# Reshaping a nanobody interface against an Rrf2 family transcriptional regulator

The starting design was a 124-residue nanobody with all three CDRs set against a patch of helix and loop on its target, an Rrf2 family transcriptional regulator. The structures and changes in binding described here were computed, not measured.

Target sequence: MRVSAKELYGLRAMGEFARHYGQGPLSLADVARSQGISQPYLEQIAADLRRAGLLCSKRGAQGGYTLARSPSTMTAGDVIRALEGNILPVQCMADEMCVPCSHEEGCTARGMWEVVRDRLVETLDSMTLADL

Starting nanobody: QVQLVESGGGLVQAGGSLRLSCAASRRDDSISVTAWFRQAPGKEREFVAKILYVIDLTTYGDSVKGRFTISRDKGKNTVYLQMDSLKPEDTAVYYCAAWDKRLRPGEDTFYSYWGQGTQVTVSS

The predicted pose of the binder on its target:
Amino acid sequence: MRVSAKELYGLRAMGEFARHYGQGPLSLADVARSQGISQPYLEQIAADLRRAGLLCSKRGAQGGYTLARSPSTMTAGDVIRALEGNILPVQCMADEMCVPCSHEEGCTARGMWEVVRDRLVETLDSMTLADL
Amino acid sequence: QVQLVESGGGLVQAGGSLRLSCAASRRDDSISVTAWFRQAPGKEREFVAKILYVIDLTTYGDSVKGRFTISRDKGKNTVYLQMDSLKPEDTAVYYCAAWDKRLRPGEDTFYSYWGQGTQVTVSS
Repeated sequence: MRVSAKELYGLRAMGEFARHYGQGPLSLADVARSQGISQPYLEQIAADLRRAGLLCSKRGAQGGYTLARSPSTMTAGDVIRALEGNILPVQCMADEMCVPCSHEEGCTARGMWEVVRDRLVETLDSMTLADL
Repeated sequence: QVQLVESGGGLVQAGGSLRLSCAASRRDDSISVTAWFRQAPGKEREFVAKILYVIDLTTYGDSVKGRFTISRDKGKNTVYLQMDSLKPEDTAVYYCAAWDKRLRPGEDTFYSYWGQGTQVTVSS
């Protein structure tokens, strides 16, 4: 089980936006430089986060991005779901990406992975962006 | 359906200590975060401390770091706030709040349940 680069960099970027919340828009170029993320990759991440309603873009010569709401109401789980669609410890739990288990109805390993997923979800959803 | 009841407030001299308790009305395994907030008259509600049950992570507001300690008694469904080295600036109504992991946070608040508050008064 590994954290994807998208998840890692997405959380780093959102931490930076949370620290600047209320101080006006922050450009992706500044975030990319401060967090060590390639700007094209960060643009992809920001698009997903905006589509999910976690970031707002501002137009203009010195435009940028802001959090869509207070960092105290957004969680790490919200960010991960926006970037990956779900919070799952293994791929076979995802309906769209699951390789069928030949004994899915009686598979005891799936029960164990559901417990792991529930703990992962609880952990990520209990941590707000204001905690960063 | 879950009710939070704060207790332990009162009048104390500056430099003194109090321990606040936040008791849930019944055992509820879905509560996953408990926090303390405070509000002085005419001021906005201020974050004091919280504890995340899954990993026992505690965090504190800057004004209380090093003086206050949040802890949990899992067996009694109770969360405590130990307040040491109290100052007159700590005078406020203290509220506990809890997040139920089955419920989504609202747009304006993370917490699902709020207590009615307990008064803490710190005299010079």

Numbering runs sequentially along each chain and follows no antibody scheme. The interface centred on a target helix, whose Glu122 took a hydrogen bond from binder Ser32 and a salt bridge from binder Lys101. Binder Val33, Leu52, Trp99 and Phe110 gathered around target Ser126, and binder Val54 lay against target Glu122 and Thr123. Further along, binder Lys50 formed a salt bridge with target Asp131.

## 1. Positions 106 and 110

With tyrosine in place of Gly106 and threonine in place of Phe110, both in CDR3, the binder was predicted to underperform the starting design by a wide margin. Gly106 had only grazed target Thr73, whereas Phe110 had covered target Thr75, Ser126 and Thr128. The mutant could not be placed reliably, so lost ring packing and added bulk both remained possible causes.

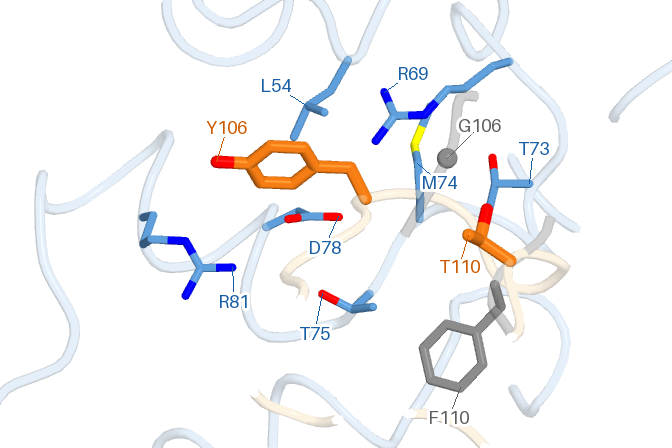
Thr110 and Tyr106 laid onto the earlier pose near target Thr73 and Thr75, with old side chains gray, new ones orange and target residues blue. In every panel, a dashed line is a polar contact in that particular model; the description keeps to bonds found in a majority of the models.

## 2. Positions 59 and 110

As a result of arginine in place of Thr59 and tyrosine in place of Phe110, predicted affinity was gained, and this mutant became the running best. In CDR2, Arg59 hydrogen-bonded to the backbone of target Asp131, a residue threonine had scarcely reached. Tyr110 stayed against target Thr75 and Thr128, trading contact with Ser126 for a hydrogen bond to the Asp125 backbone. Either new bond could have helped.

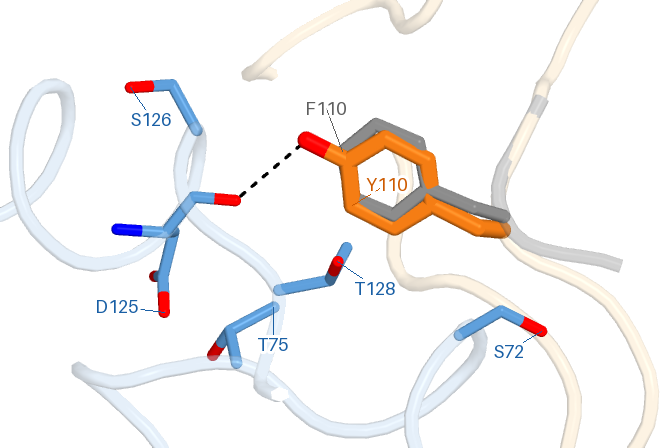
Tyrosine in place of Phe110, beside target Thr75, Asp125 and Thr128.

## 3. Positions 59 and 99

Asparagine in place of Arg59 and histidine in place of Trp99 made what was expected to be a far poorer binder than the running best. Asn59 lost the hydrogen bond to target Asp131, and His99 in CDR3 gave up tryptophan's packing against target Asp125 and Ser126. Both were probably too short. Binder Ser32 also lost its hydrogen bond, and new contacts from binder Val54 did not compensate.

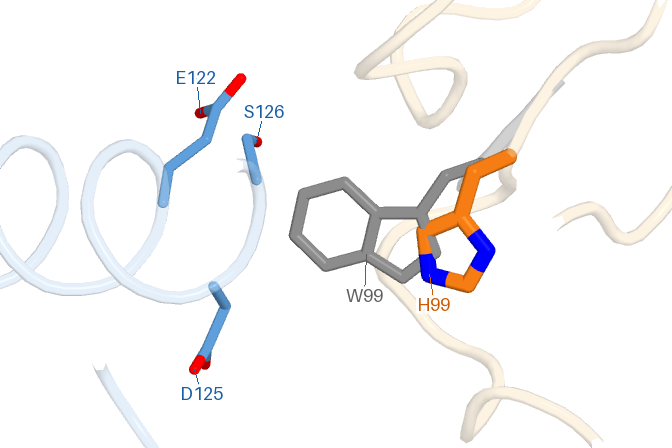
Histidine in place of Trp99, with target Glu122, Asp125 and Ser126.

## 4. Positions 57, 59 and 107

With phenylalanine in place of Leu57, threonine in place of Arg59 and aspartate in place of Glu107, modelled binding was reduced. Neither new CDR2 residue held on to the target, although the Asp107 backbone gained a hydrogen bond to target Arg69. Losing arginine's bond to target Asp131 was again a plausible cost.

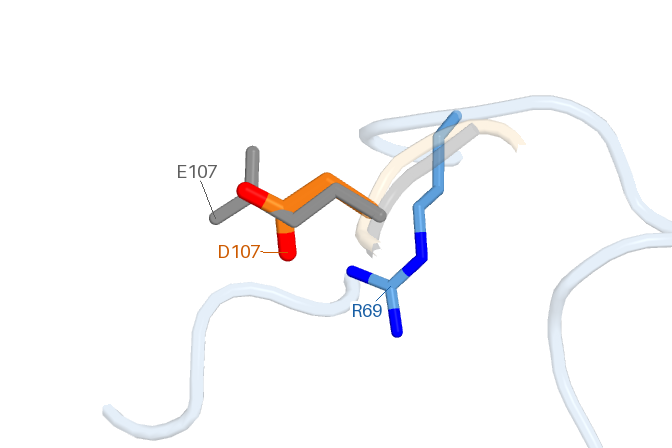
Aspartate in place of Glu107, with target Arg69.

## 5. Positions 54 and 108

With isoleucine in place of Val54 and glutamate in place of Asp108, predicted affinity increased over the running best, and both were carried forward. In CDR2, Val54 had by now been resting on target Glu122 alone; isoleucine, one carbon larger, also reached Arg119 and Thr123. Position 108 stayed peripheral, but elsewhere in CDR3, Arg104 and Pro105 settled against target Arg81 and Thr75 respectively. Broader packing may have outweighed the repulsion between the two arginines.

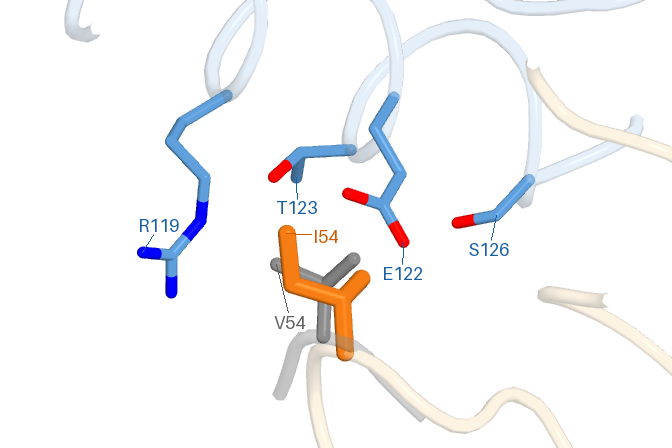
Isoleucine in place of Val54, with target Arg119, Glu122 and Thr123.

## 6. Positions 32 and 107

Computed binding strength with aspartate in place of Ser32 and leucine in place of Glu107 was far lower than for the running best. No dependable pose emerged. Ser32 in CDR1 had hydrogen-bonded to target Glu122, so aspartate would presumably set two negative charges together. Glu107's contacts with target Arg69 and Thr73 may also have suffered.

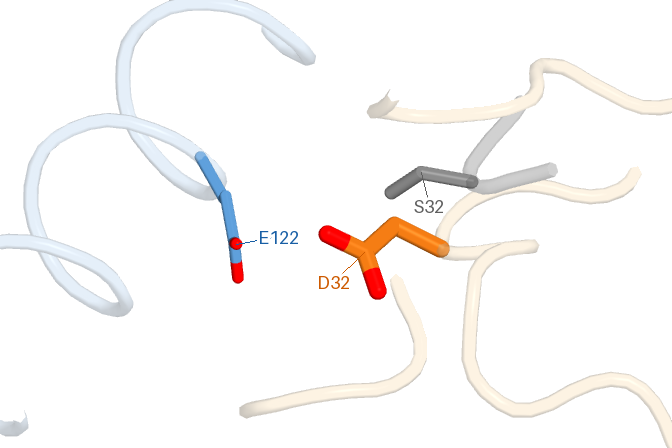
Aspartate in place of Ser32, with target Glu122.

## 7. Positions 106 and 107

Given threonine in place of Gly106 and proline in place of Glu107, the binder was predicted to underperform the running best. Thr106 remained marginal, while Pro107 kept contact with target Arg69 but lost the backbone hydrogen bond to Thr73. Binder Pro105 also came away from target Thr75 and Asp125, suggesting that a more constrained loop fitted less well.

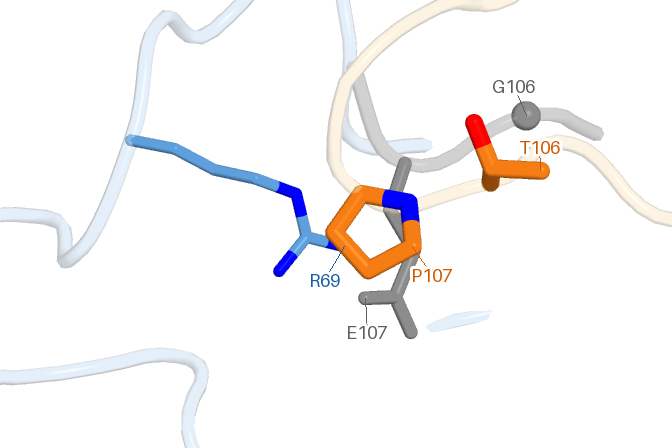
Binder Pro107 and Thr106, with target Arg69.

## 8. Positions 50 and 54

Glycine in place of Lys50 and leucine in place of Ile54 resulted in a large loss of predicted affinity. Glycine removed the CDR2 salt bridge to target Asp131, and leucine changed the branching of a side chain fitted against the target helix. The missing charge seemed the likelier cause, but there was no trustworthy pose to examine.

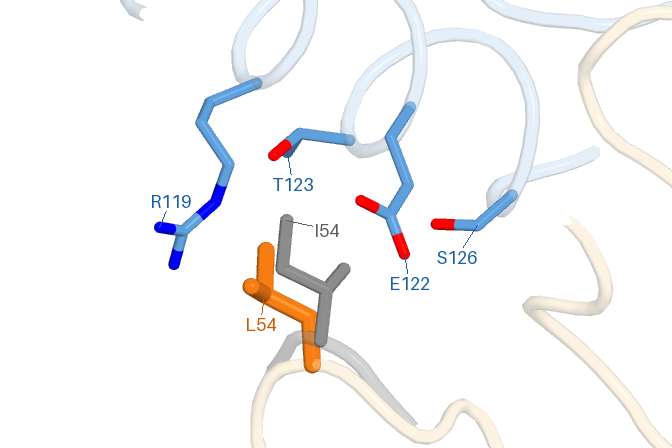
Leucine in place of Ile54, laid onto the earlier pose near target Arg119, Glu122 and Thr123.

## 9. Positions 32 and 109

Aspartate in place of both Ser32 and Thr109 gave a far poorer predicted binder than the running best. Its placement was uncertain. Thr109 in CDR3 had merely brushed target Thr73, so suspicion again fell on repulsion between binder Asp32 and target Glu122, although that substitution was never tested alone.

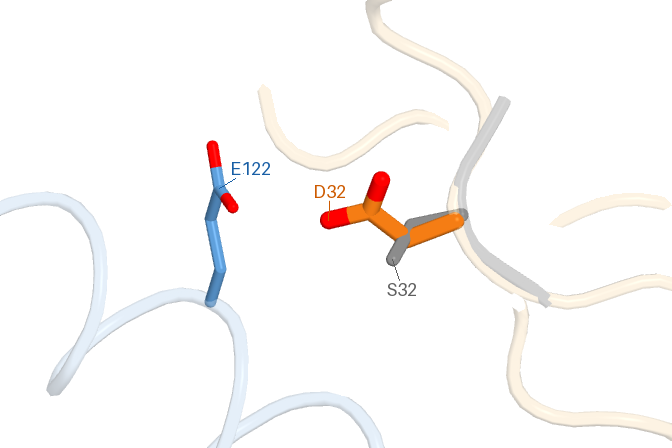
Binder Asp32, replacing serine, with target Glu122.

## 10. Positions 55, 107 and 110

With valine in place of Ile55, serine in place of Glu107 and methionine in place of Tyr110, modelled binding was sharply reduced. No convincing complex was obtained. Ile55 had hardly met the target, making the CDR3 substitutions likelier causes. Methionine, in particular, offered neither a flat ring for target Thr75 and Thr128 nor a hydroxyl for the Asp125 backbone.

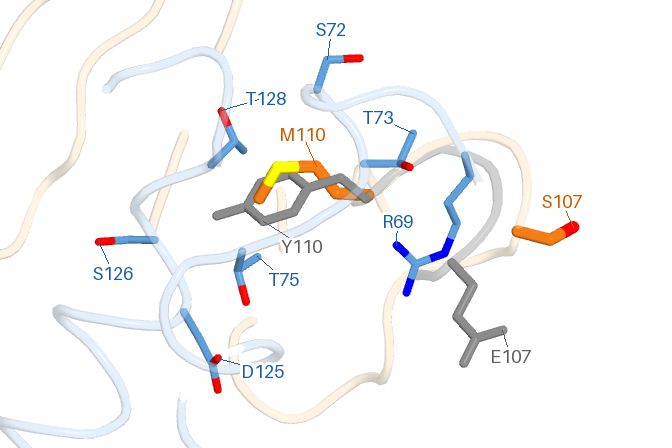
Binder Met110 and Ser107, with target Arg69, Thr75, Asp125 and Thr128.

## 11. Positions 52, 54 and 104

With methionine in place of Leu52, valine in place of Ile54 and histidine in place of Arg104, predicted affinity was roughly maintained, and the running best stood. Met52 added target Asp131 to its contacts, while Val54 let go of target Arg119 and Thr123. His104 shed both the packing and the charge conflict with target Arg81. These effects may have cancelled, or each may have been small.

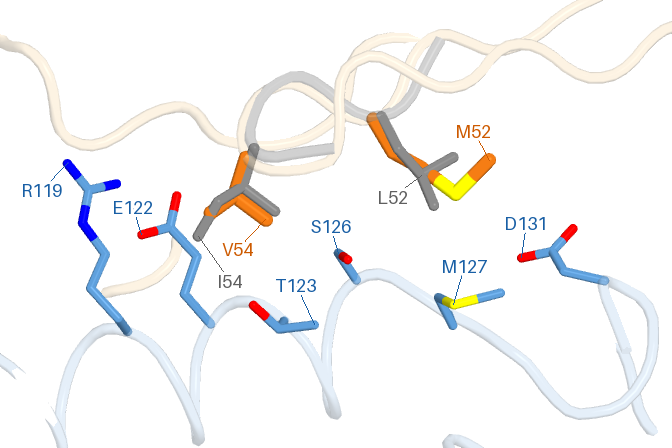
Binder Val54 and Met52, with target Glu122, Ser126, Met127 and Asp131.

## 12. Positions 101, 108 and 110

Expected binding strength with aspartate in place of Lys101, aspartate in place of Glu108 and glutamine in place of Tyr110 fell far below that of the running best. The mutant lacked a reliable pose. Position 108 had contributed little contact, so the probable costs were an acid facing target Glu122, where lysine had made a salt bridge, and the missing aromatic ring.

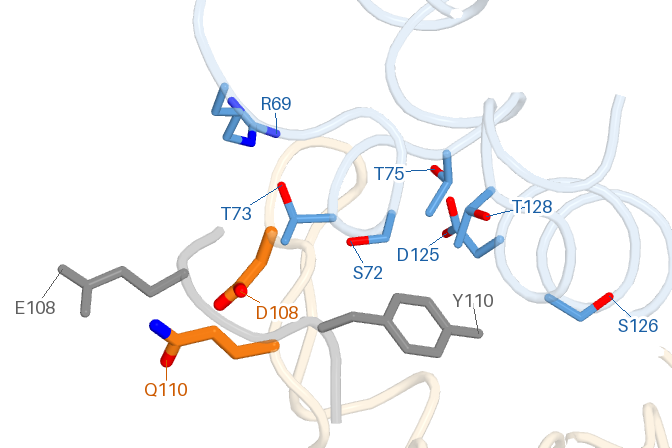
Binder Gln110 and Asp108 laid onto the earlier pose, with target Thr73, Thr75, Asp125 and Thr128.

## 13. Positions 104 and 110

Carrying glutamate in place of Arg104 and leucine in place of Tyr110, the binder was predicted to underperform the running best severely. Glutamate might have suited target Arg81, although target Asp78 also lay nearby, and no credible pose was available to judge. Like every other mutant without an aromatic residue at 110, this one fared badly, which pointed to the ring.

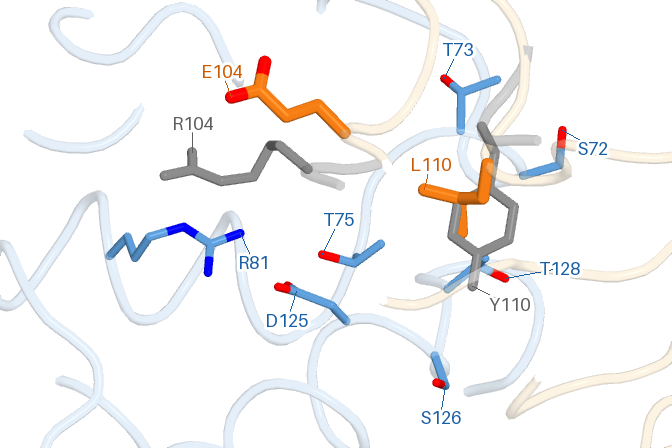
Binder Leu110 and Glu104, with target Thr75, Arg81, Asp125 and Thr128.

## 14. Positions 52, 55 and 106

As a result of isoleucine in place of Leu52, valine in place of Ile55 and alanine in place of Gly106, predicted affinity was gained, giving a new running best. Ile52 stayed against target Ser126 but lost Met127, while Val55 and Ala106 only skimmed the surface. The contacts did not explain the gain.

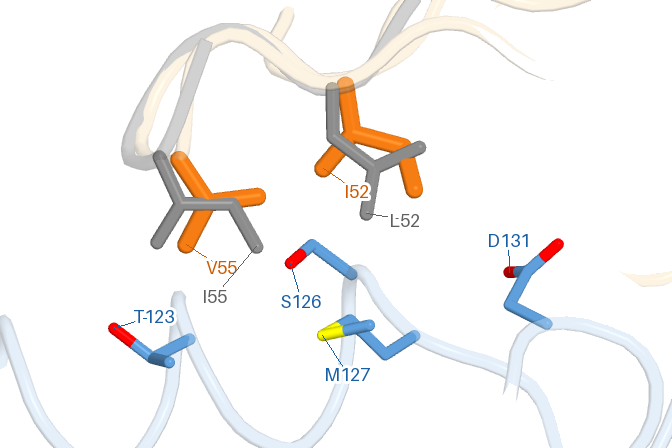
Binder Ile52 and Val55, with target Thr123, Ser126 and Met127.

## 15. Positions 59 and 104

Isoleucine in place of Arg59 and lysine in place of Arg104 made a poorer predicted binder than the running best. Ile59 leaned on target Asp131, but its side chain could not hydrogen-bond. Arg104 had by this stage acquired a salt bridge with target Asp78; lysine made no lasting contact, suggesting that charge alone was insufficient. Neighbouring Pro105 lost its packing too.

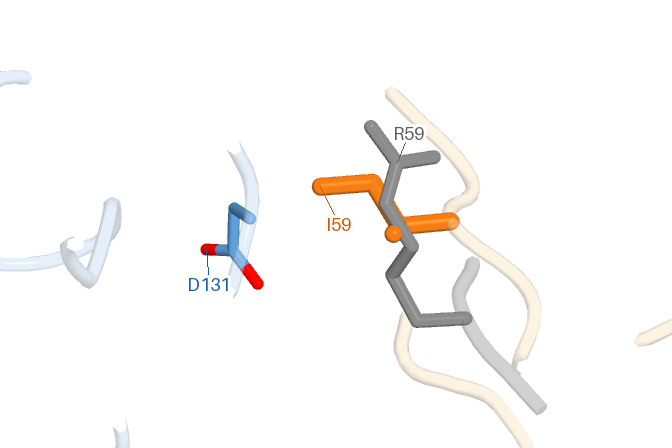
Isoleucine in place of Arg59, with target Asp131.

## 16. Positions 32 and 101

With methionine in place of Ser32 and arginine in place of Lys101, computed binding was reduced. Both still touched target Glu122, but the hydrogen bond and salt bridge were gone, and Arg101 approached the like charge of target Arg119. Packing alone apparently did not satisfy that glutamate.

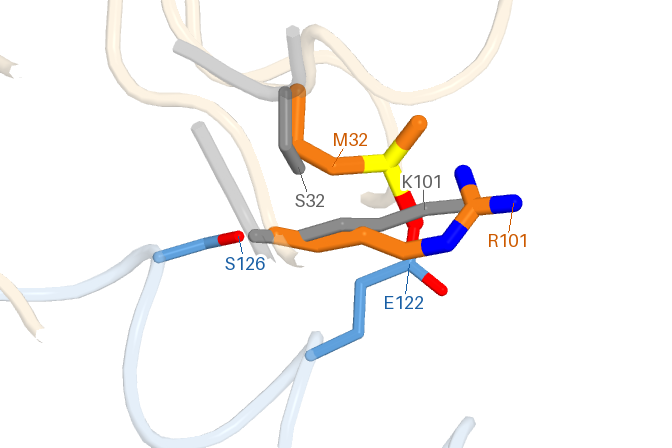
Binder Met32 and Arg101, with target Glu122 and Ser126.

## 17. Positions 103, 107 and 111

With lysine in place of Leu103, proline in place of Glu107 and phenylalanine in place of Tyr111, predicted affinity stayed about level, and the running best was kept. CDR3 positions 103 and 111 made no persistent target contact before or after. Pro107 this time formed backbone hydrogen bonds with target Arg69 and Thr73, so proline's effect in mutant 7 may have depended on its neighbours.

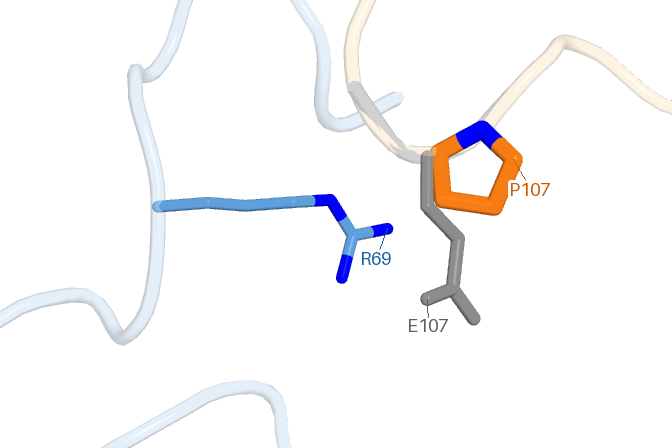
Proline in place of Glu107, with target Arg69.

## The overall best and what the target favors

Mutant 14 was the overall best, with a confidently modelled interface and far better predicted binding than the start. It carried Ile52, Ile54, Val55, Arg59, Ala106, Glu108 and Tyr110.

Final nanobody: QVQLVESGGGLVQAGGSLRLSCAASRRDDSISVTAWFRQAPGKEREFVAKIIYIVDLTRYGDSVKGRFTISRDKGKNTVYLQMDSLKPEDTAVYYCAAWDKRLRPAEETYYSYWGQGTQVTVSS

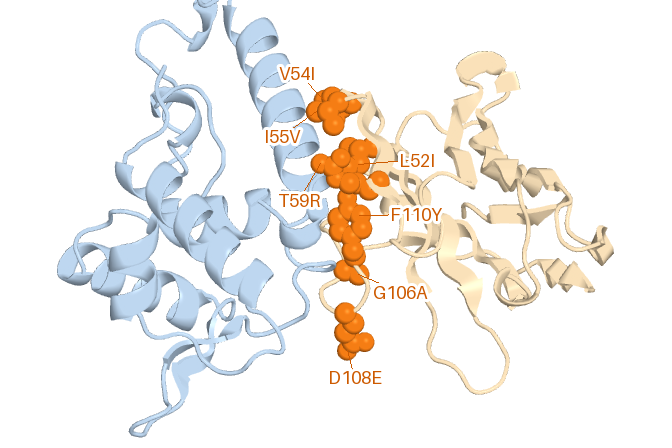
The final complex, with the target pale blue, the binder pale orange and side chains that differ from the start as orange spheres.

Because substitutions always came in groups, individual preferences remain inferences. The predictions favored well-placed polar partners for the target's acidic residues: binder Ser32 and Lys101 for Glu122, binder Lys50 and Arg59 for the side chain and backbone of Asp131, and perhaps binder Arg104 for Asp78. They also favored a large aromatic at binder position 99, aliphatic side chains at 52 and 54, and a ring at 110, preferably tyrosine with its hydrogen bond. They weighed against acids facing target Glu122, shorter side chains at binder positions 50, 59 and 99, and the loss of the aromatic ring at 110.